The target was the nucleoside diphosphate kinase regulator from Sphingomonas.

Target sequence: MYEVLTGGGERPPLHLGERESDLVSNLAVRAEHRQPLVAAMLLAEIDRAEIHDDANLPGDVVTLGATVKFVDERTARLRTVTLVLPGDANISLGRISILTPIGAALYGLSAGQTIDWPDRTGEQRRIRILAVEQPVRT

Starting antibody Fv, with each chain numbered sequentially: VH: QVQLQQWGAGLLKPSETLSLTCAVYGGSIRDYVWSWIRQPPGKGLEWIGEIHVDGSADYNPSLKSRVTMSVDTSKNQFSLKVSSVTAADTAVYFCARASLTLDAIQVWGKGTTVTVSS VL: QSVLTQPPSASGTPGQRVSISCSGSSSNIGSNNVWWYQQLPGTAPKLLIFKNNGRPSGVPDRFSGSKSGTSASLAISGLRSEDEADYYCAALDDSEKMIVFGTGTKVTVL

A model of the two together, with the target as the first chain:
């Protein structure tokens, strides 16, 4: 199922924080019956990722709460979004749930990386990460 | 804590190429978007452009034909070139860090004065 | 090239309130957030207001920003001699895909 979603192509290396990815994995499992394709994508990406202690994760990795500037290279459209938990989603404020196709695709990518994946119509979408900014640390 | 150190030749003749470099200390160039802004003597601020870690850039349309920006992640630096300079390019040039979360250019270098003789 | 229009100067005595207008268009202020800079003589600009009315840490609450339609305003209440500076608004312009700055306002404390 996951390879059908991604087109079976090469996927960039992922880096994830251990505690955060456990949370996201649990969310994906709970969502399997309602959003089977997104859940499968997230679980597969988490399974293949290099896991770090959360404090050691590089600052340019897309994590929960990060604000991401990216380009959809097919349409040349630039977007800036903040990746959030489903309960905090608000598209008009640029807050995208991790339990969405685009949110799942962004998770764990780094600035400068590109990921290719087919949309529902089978058209290849290419997303390139231009910048990742973490939330303010306390 | 992040500090920007900038340098480059300050005196140019018409038709030469302006070249400036900005080094980032106390943080990674990969974490933000980076910009150049200039200010002619006694005048306001003019955005030149911004560059991303993958080397892609967005430029002020009025300057785009003469401007090139670059990033060197291994040196934690980014650079500006302006070709075919004239007296109109005389200005203080600032490098800066843009913040996506603030939706603003936040951290500024001290500026480099560039004079193009007429 | 688009610019945001500001009055060239504003003045007040210590303790007074000074307001600075910033006029743009639907492609910049009308669609995007506004931010403000303070520039003391001989220095780089300092971010004063972001996202229309947010203050960075360290900026006193006597500085406030607002936005309505295609215009924005910066207010300085309780004017102090240290506020004598140039002030610039800024916003993204969607049509030109660039950041545009205001023409600048010199604030003088009398």

All structures and binding effects here were predicted from computer-generated interfaces, and none was measured.

## Candidate 1: position 31

Heavy-chain D31→T gave a large predicted gain over the starting design. In CDR-H1, the aspartate had rested against target G59, whereas threonine lay against both G59 and D60. The likely benefit was the removal of a negative charge beside an acidic target loop. This candidate became the current lead.

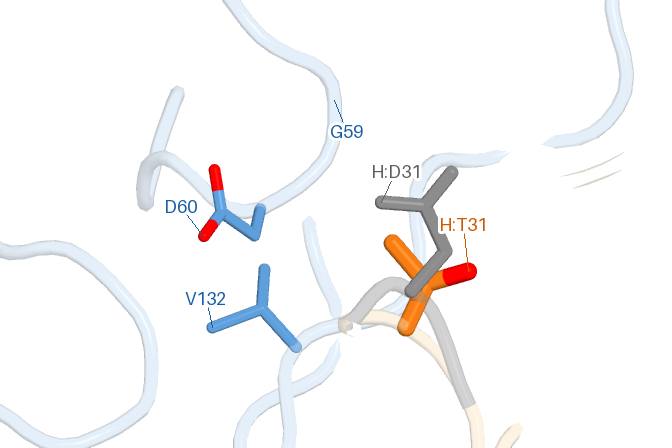
Heavy-chain D31→T beside target G59, D60 and V132, with the old side chain gray, the new one orange and target residues blue. In every panel, a dashed line is a polar contact in that particular model; the text follows the consensus of the predictions, so the two can differ.

## Candidate 2: position 30

With heavy-chain R30→L, computed binding went down. The CDR-H1 arginine had formed a salt bridge with target D60 and a hydrogen bond to the backbone of target A111. Leucine, whose side chain can do neither, only grazed those residues. The current lead kept its arginine.

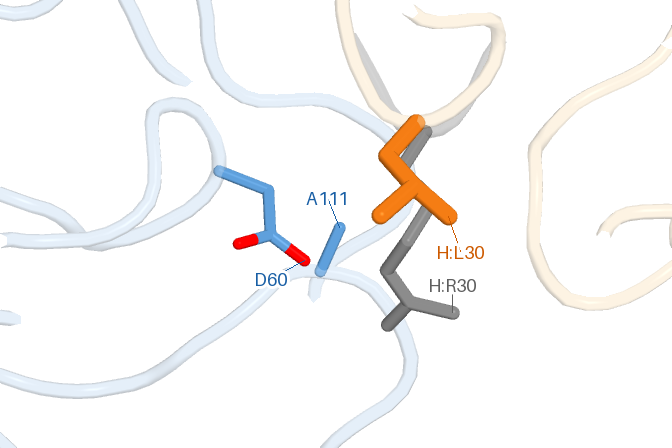
Heavy-chain R30→L near target D60 and A111.

## Candidate 3: positions 32 and 100

Heavy-chain Y32→N/L100→Q came out far behind in the prediction and was dropped. In the current lead, heavy-chain Y32 leaned on target E133, while L100 in CDR-H3 nestled among target T67, K69, A131 and E133. The model could not place the variant reliably, so its contacts were unknown. Trading aromatic and aliphatic surfaces for polar amides may have spoiled the fit, but neither edit could be blamed alone.

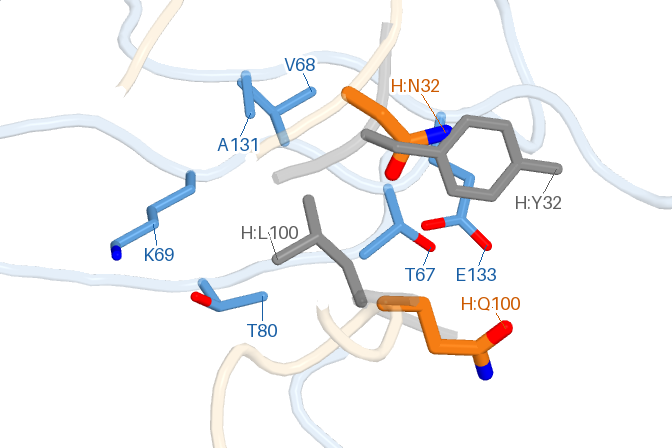
Heavy-chain Y32→N/L100→Q laid onto the earlier pose, near target T67, K69, A131 and E133.

## Candidate 4: positions 30 and 99

The modelled interaction got much weaker with heavy-chain R30→E/S99→G, and the current lead stood. No dependable pose emerged, leaving only the old contacts to reason from. Glutamate would put a negative charge where arginine had paired with target D60, and glycine would remove the CDR-H3 hydroxyl that had hydrogen-bonded to target E133. Either could have contributed.

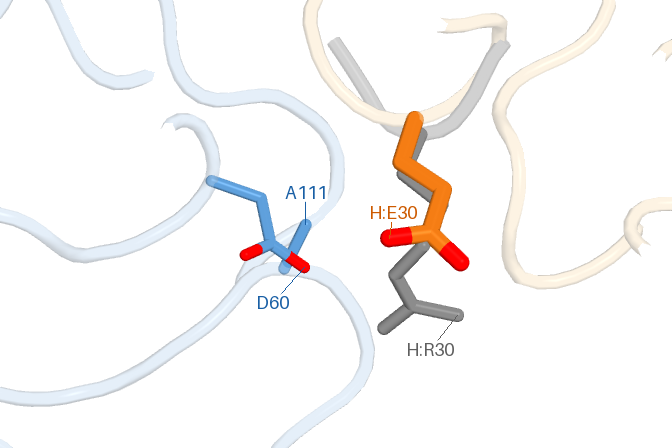
Heavy-chain R30→E superimposed on the earlier pose, beside target D60 and A111.

## Candidate 5: positions 58 and 92

Heavy-chain D58→I/light-chain L92→Y came out ahead in the prediction. Heavy-chain D58 in CDR-H2 had only marginal contact with target K69 in the current lead, and isoleucine settled against target L78 instead. In CDR-L3, the leucine had no consistent partner, while tyrosine just reached the same L78.

Covering this hydrophobic side chain may have outweighed a cost nearby, where heavy-chain H52 lost its hydrogen bond and packing with target K69. The effects of the edits were not separated, and both were carried forward as the current lead.

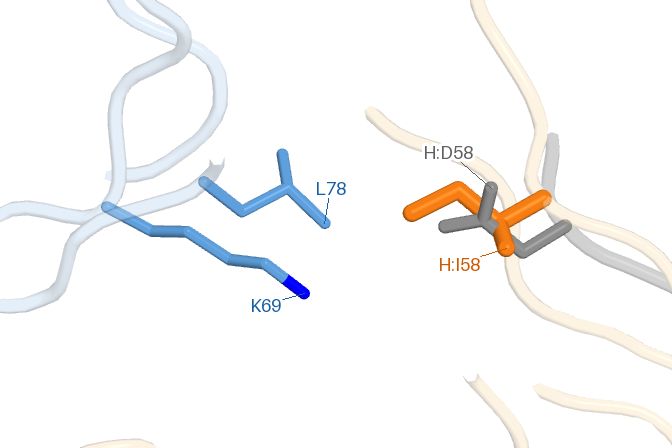
Heavy-chain D58→I with target K69 and L78.

## Candidate 6: position 31

Heavy-chain T31→S left computed binding about the same. Serine stayed against target G59 and gave up contact with D60, but hydrogen-bonded to the backbones of target G59 and V132. Heavy-chain Y32 also gained a backbone hydrogen bond with V132. The tie suggested that being small and uncharged mattered more here than having threonine's methyl group. The current lead retained threonine.

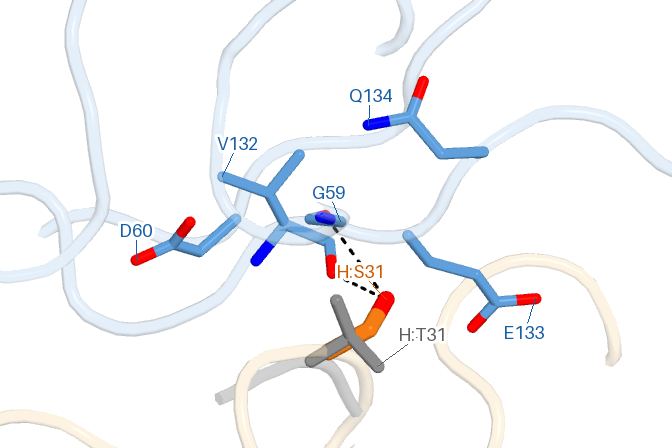
Heavy-chain T31→S among target G59, D60, V132 and E133.

## Candidate 7: positions 54 and 100

A large predicted loss followed heavy-chain D54→L/L100→R, and neither edit was kept. Leucine could not reproduce the CDR-H2 aspartate's salt bridge with target R128. Arginine would bring a long, positive side chain to the spot beside target K69 that heavy-chain L100 had filled. Repulsion there was plausible, but the variant had no trustworthy pose to confirm it.

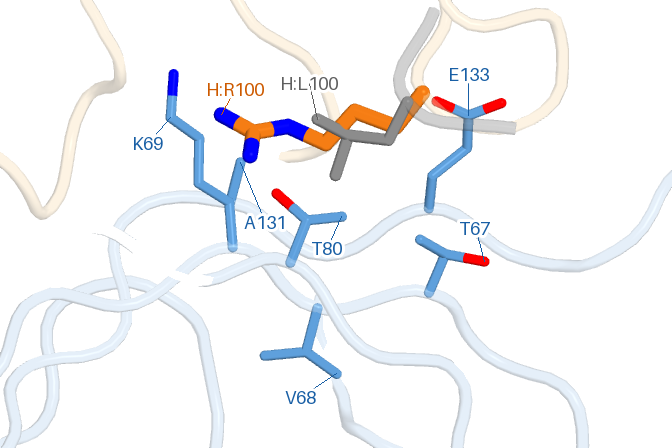
Heavy-chain L100→R laid onto the earlier pose, among target T67, K69, A131 and E133.

## Candidate 8: position 54

Heavy-chain D54→G finished roughly level in the prediction. The salt bridge with target R128 disappeared, but the glycine backbone hydrogen-bonded to R128 and to the backbone of target L130. Further hydrogen bonds linked heavy-chain T31 and Y32 to the backbone of target V132, and heavy-chain H52 to target K69. A more flexible loop may thus have made up for the missing charge pair. The current lead was unchanged.

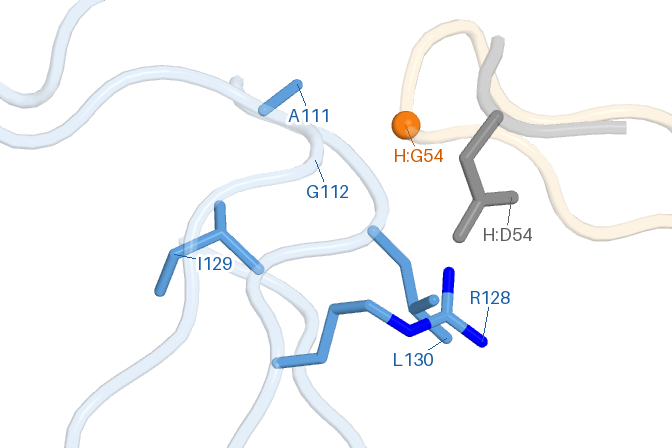
Heavy-chain D54→G near target R128, I129 and L130.

## Candidate 9: positions 56 and 100

Computed binding went down sharply with heavy-chain S56→E/L100→I. The CDR-H2 serine had only skimmed target R128 and L130, and glutamate formed a salt bridge with R128. Isoleucine kept the leucine's partners and added target V68. Elsewhere, heavy-chain H52 regained its hydrogen bond to target K69, while heavy-chain T101 lost its packing against target E133.

These mostly favorable-looking contacts did not explain so large a drop, a reminder that added contacts need not improve a design. Both edits were discarded.

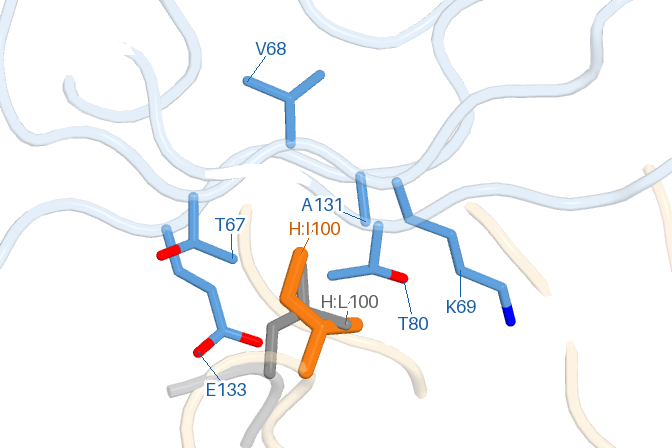
Heavy-chain L100→I among target T67, V68, K69, A131 and E133.

## Candidate 10: positions 31 and 50

Heavy-chain T31→N/E50→D made the antibody much less likely to bind, by the model. Asparagine hydrogen-bonded to the backbone of target G59 but lost touch with D60. Heavy-chain E50 in CDR-H2 had formed a salt bridge with target K69, whereas aspartate, a carbon shorter, found no stable partner. Lost reach was a reasonable suspect, although that edit was not tested alone. A restored hydrogen bond from heavy-chain H52 to target K69 did not rescue the candidate, which was set aside.

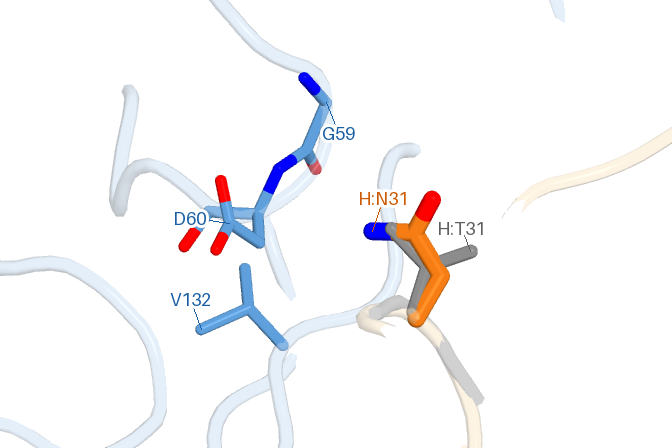
Heavy-chain T31→N beside target G59, D60 and V132.

## Candidate 11: position 100

Heavy-chain L100→K produced a large predicted loss. Leucine had fitted against the target strands bearing T67, K69, A131 and E133, with its backbone hydrogen-bonded to E133. With lysine, the model settled on no reliable arrangement. This single edit isolated the position's importance: despite the charged residues around it, the patch appeared to suit leucine's nonpolar, branched shape. Leucine stayed.

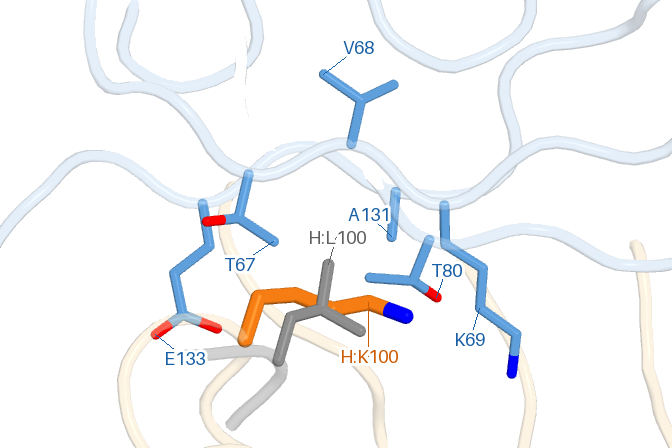
Heavy-chain L100→K superimposed on the earlier pose, with target T67, K69, A131 and E133.

## Candidate 12: position 54

With heavy-chain D54→Y, the modelled interaction got much weaker. Tyrosine lay against target A111 and G112, and the salt bridge with target R128 was gone. Glycine had given up that bridge at no clear cost, so charge alone was an unlikely explanation. More probably, the bulky ring fitted poorly and did not allow the compensating backbone bonds seen with glycine. The edit was not kept.

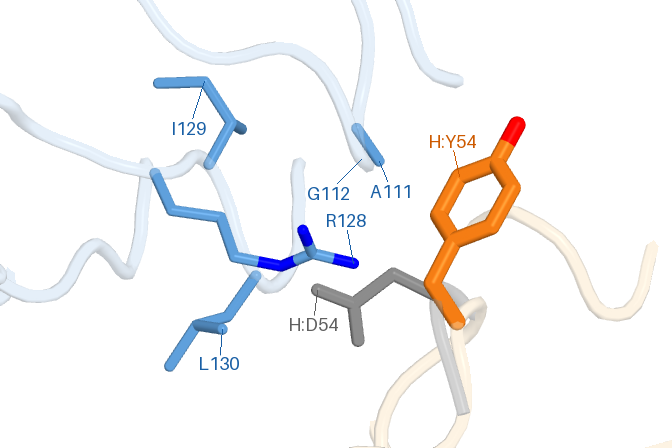
Heavy-chain D54→Y near target A111, G112 and R128.

## Candidate 13: positions 52 and 101

Heavy-chain H52→N/T101→D fell far behind the current lead in the prediction and was dropped. The histidine had rested on target L130, and the CDR-H3 threonine had held target E133 through packing and through backbone and side-chain hydrogen bonds. The variant's placement was too uncertain to read. Aspartate may have repelled E133, and the smaller asparagine may have covered L130 less well.

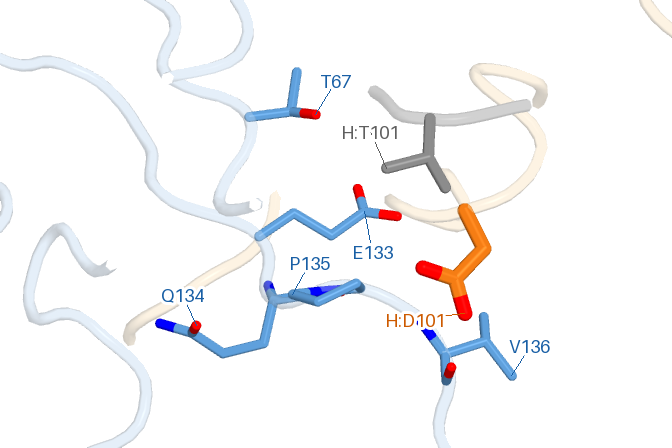
Heavy-chain T101→D laid onto the earlier pose, near target T67, E133, Q134 and P135.

## Candidate 14: positions 30 and 92

Computed binding went down with heavy-chain R30→S/light-chain Y92→H. Serine made only glancing contact with target D60 and A111, forfeiting the salt bridge, and histidine lost the tyrosine's slight contact with target L78. The result agreed with the earlier cost of replacing heavy-chain R30, though the light-chain edit might have shared responsibility. The current lead stood.

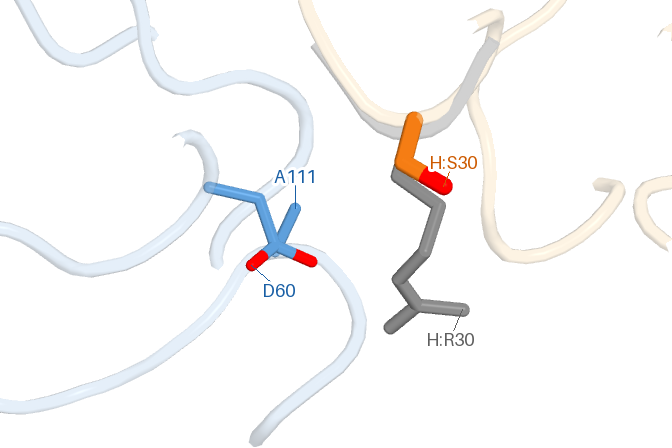
Heavy-chain R30→S beside target D60 and A111.

## Candidate 15: positions 99 and 100

By the model, heavy-chain S99→H/L100→M was far less likely to bind, and it was not taken forward. No convincing pose was found. Histidine may have crowded the place where serine hydrogen-bonded to target E133, and methionine, though hydrophobic, may have matched the target strands less closely than leucine. The pair could not distinguish these possibilities.

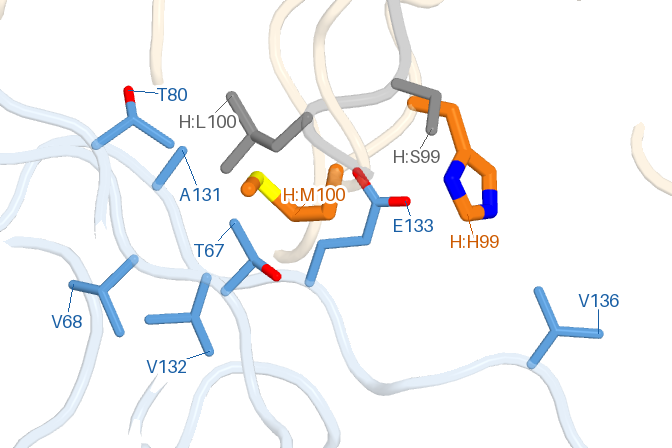
Heavy-chain S99→H/L100→M superimposed on the earlier pose, near target T67, A131, V132 and E133.

## Candidate 16: positions 52 and 101

The modelled interaction got stronger with heavy-chain H52→Y/T101→I. Tyrosine kept the histidine's contact with target L130 and also reached target K69, lying against it and forming a hydrogen bond. Isoleucine gave up the threonine's side-chain hydrogen bond to target E133 but preserved the backbone bond and the packing. Heavy-chain Y32 gained a backbone hydrogen bond with target V132 as well. The renewed hold on K69 offered one explanation, but the credit belonged to the pair, and both edits entered the current lead.

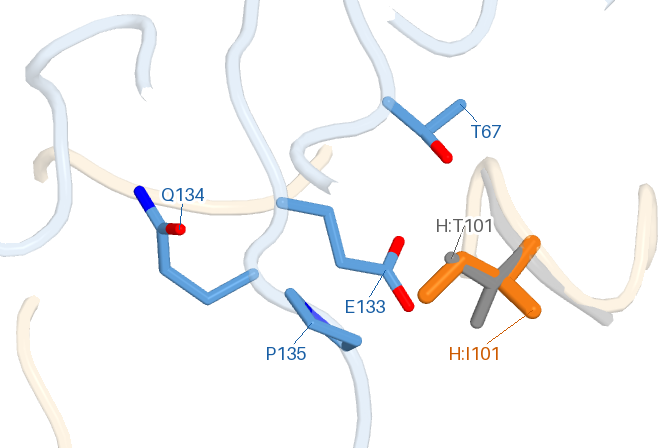
Heavy-chain T101→I with target T67, E133, Q134 and P135.

## The resulting design

Candidate 16 was the best overall and came out far ahead of the start in the prediction. It carried heavy-chain D31→T/H52→Y/D58→I/T101→I and light-chain L92→Y.

Final sequence: VH: QVQLQQWGAGLLKPSETLSLTCAVYGGSIRTYVWSWIRQPPGKGLEWIGEIYVDGSAIYNPSLKSRVTMSVDTSKNQFSLKVSSVTAADTAVYFCARASLILDAIQVWGKGTTVTVSS VL: QSVLTQPPSASGTPGQRVSISCSGSSSNIGSNNVWWYQQLPGTAPKLLIFKNNGRPSGVPDRFSGSKSGTSASLAISGLRSEDEADYYCAAYDDSEKMIVFGTGTKVTVL

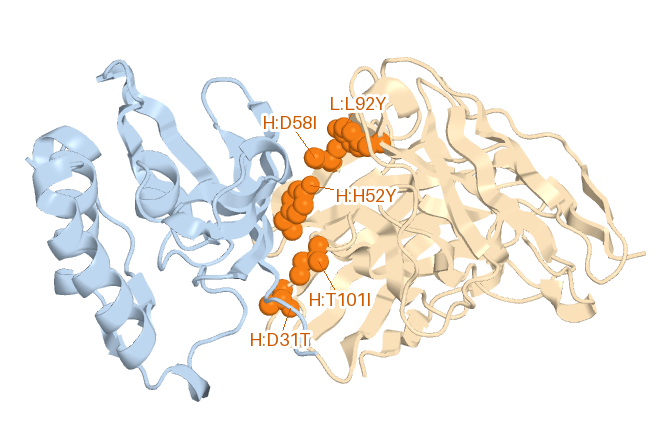
The whole final complex, with the target pale blue, the antibody pale orange and side chains that differ from the start as orange spheres.

## What this target wanted from a binder

The predictions favored an interface carried by the heavy chain. In CDR-H3, that meant L100 against target T67, V68, K69, A131 and E133, with heavy-chain S99 and the backbones of L100 and I101 hydrogen-bonding to E133. Around it, the favored designs paired heavy-chain R30 with target D60 and heavy-chain E50 with target K69, and had a small, neutral threonine or serine at heavy-chain 31. Heavy-chain 54 accepted aspartate or glycine facing target R128. Heavy-chain Y52, across target K69 and L130, was favored together with I101, as was heavy-chain I58 with light-chain Y92 near target L78.

On the heavy chain, the predictions argued most directly against an acid at 31, loss of arginine at 30, a bulky ring at 54 and lysine at 100. Paired edits also cast doubt on shortening E50, replacing S99 or placing an acid at 101. Every candidate that replaced heavy-chain L100 showed a large predicted loss, and although most carried a second edit, leucine remained the best-supported choice there.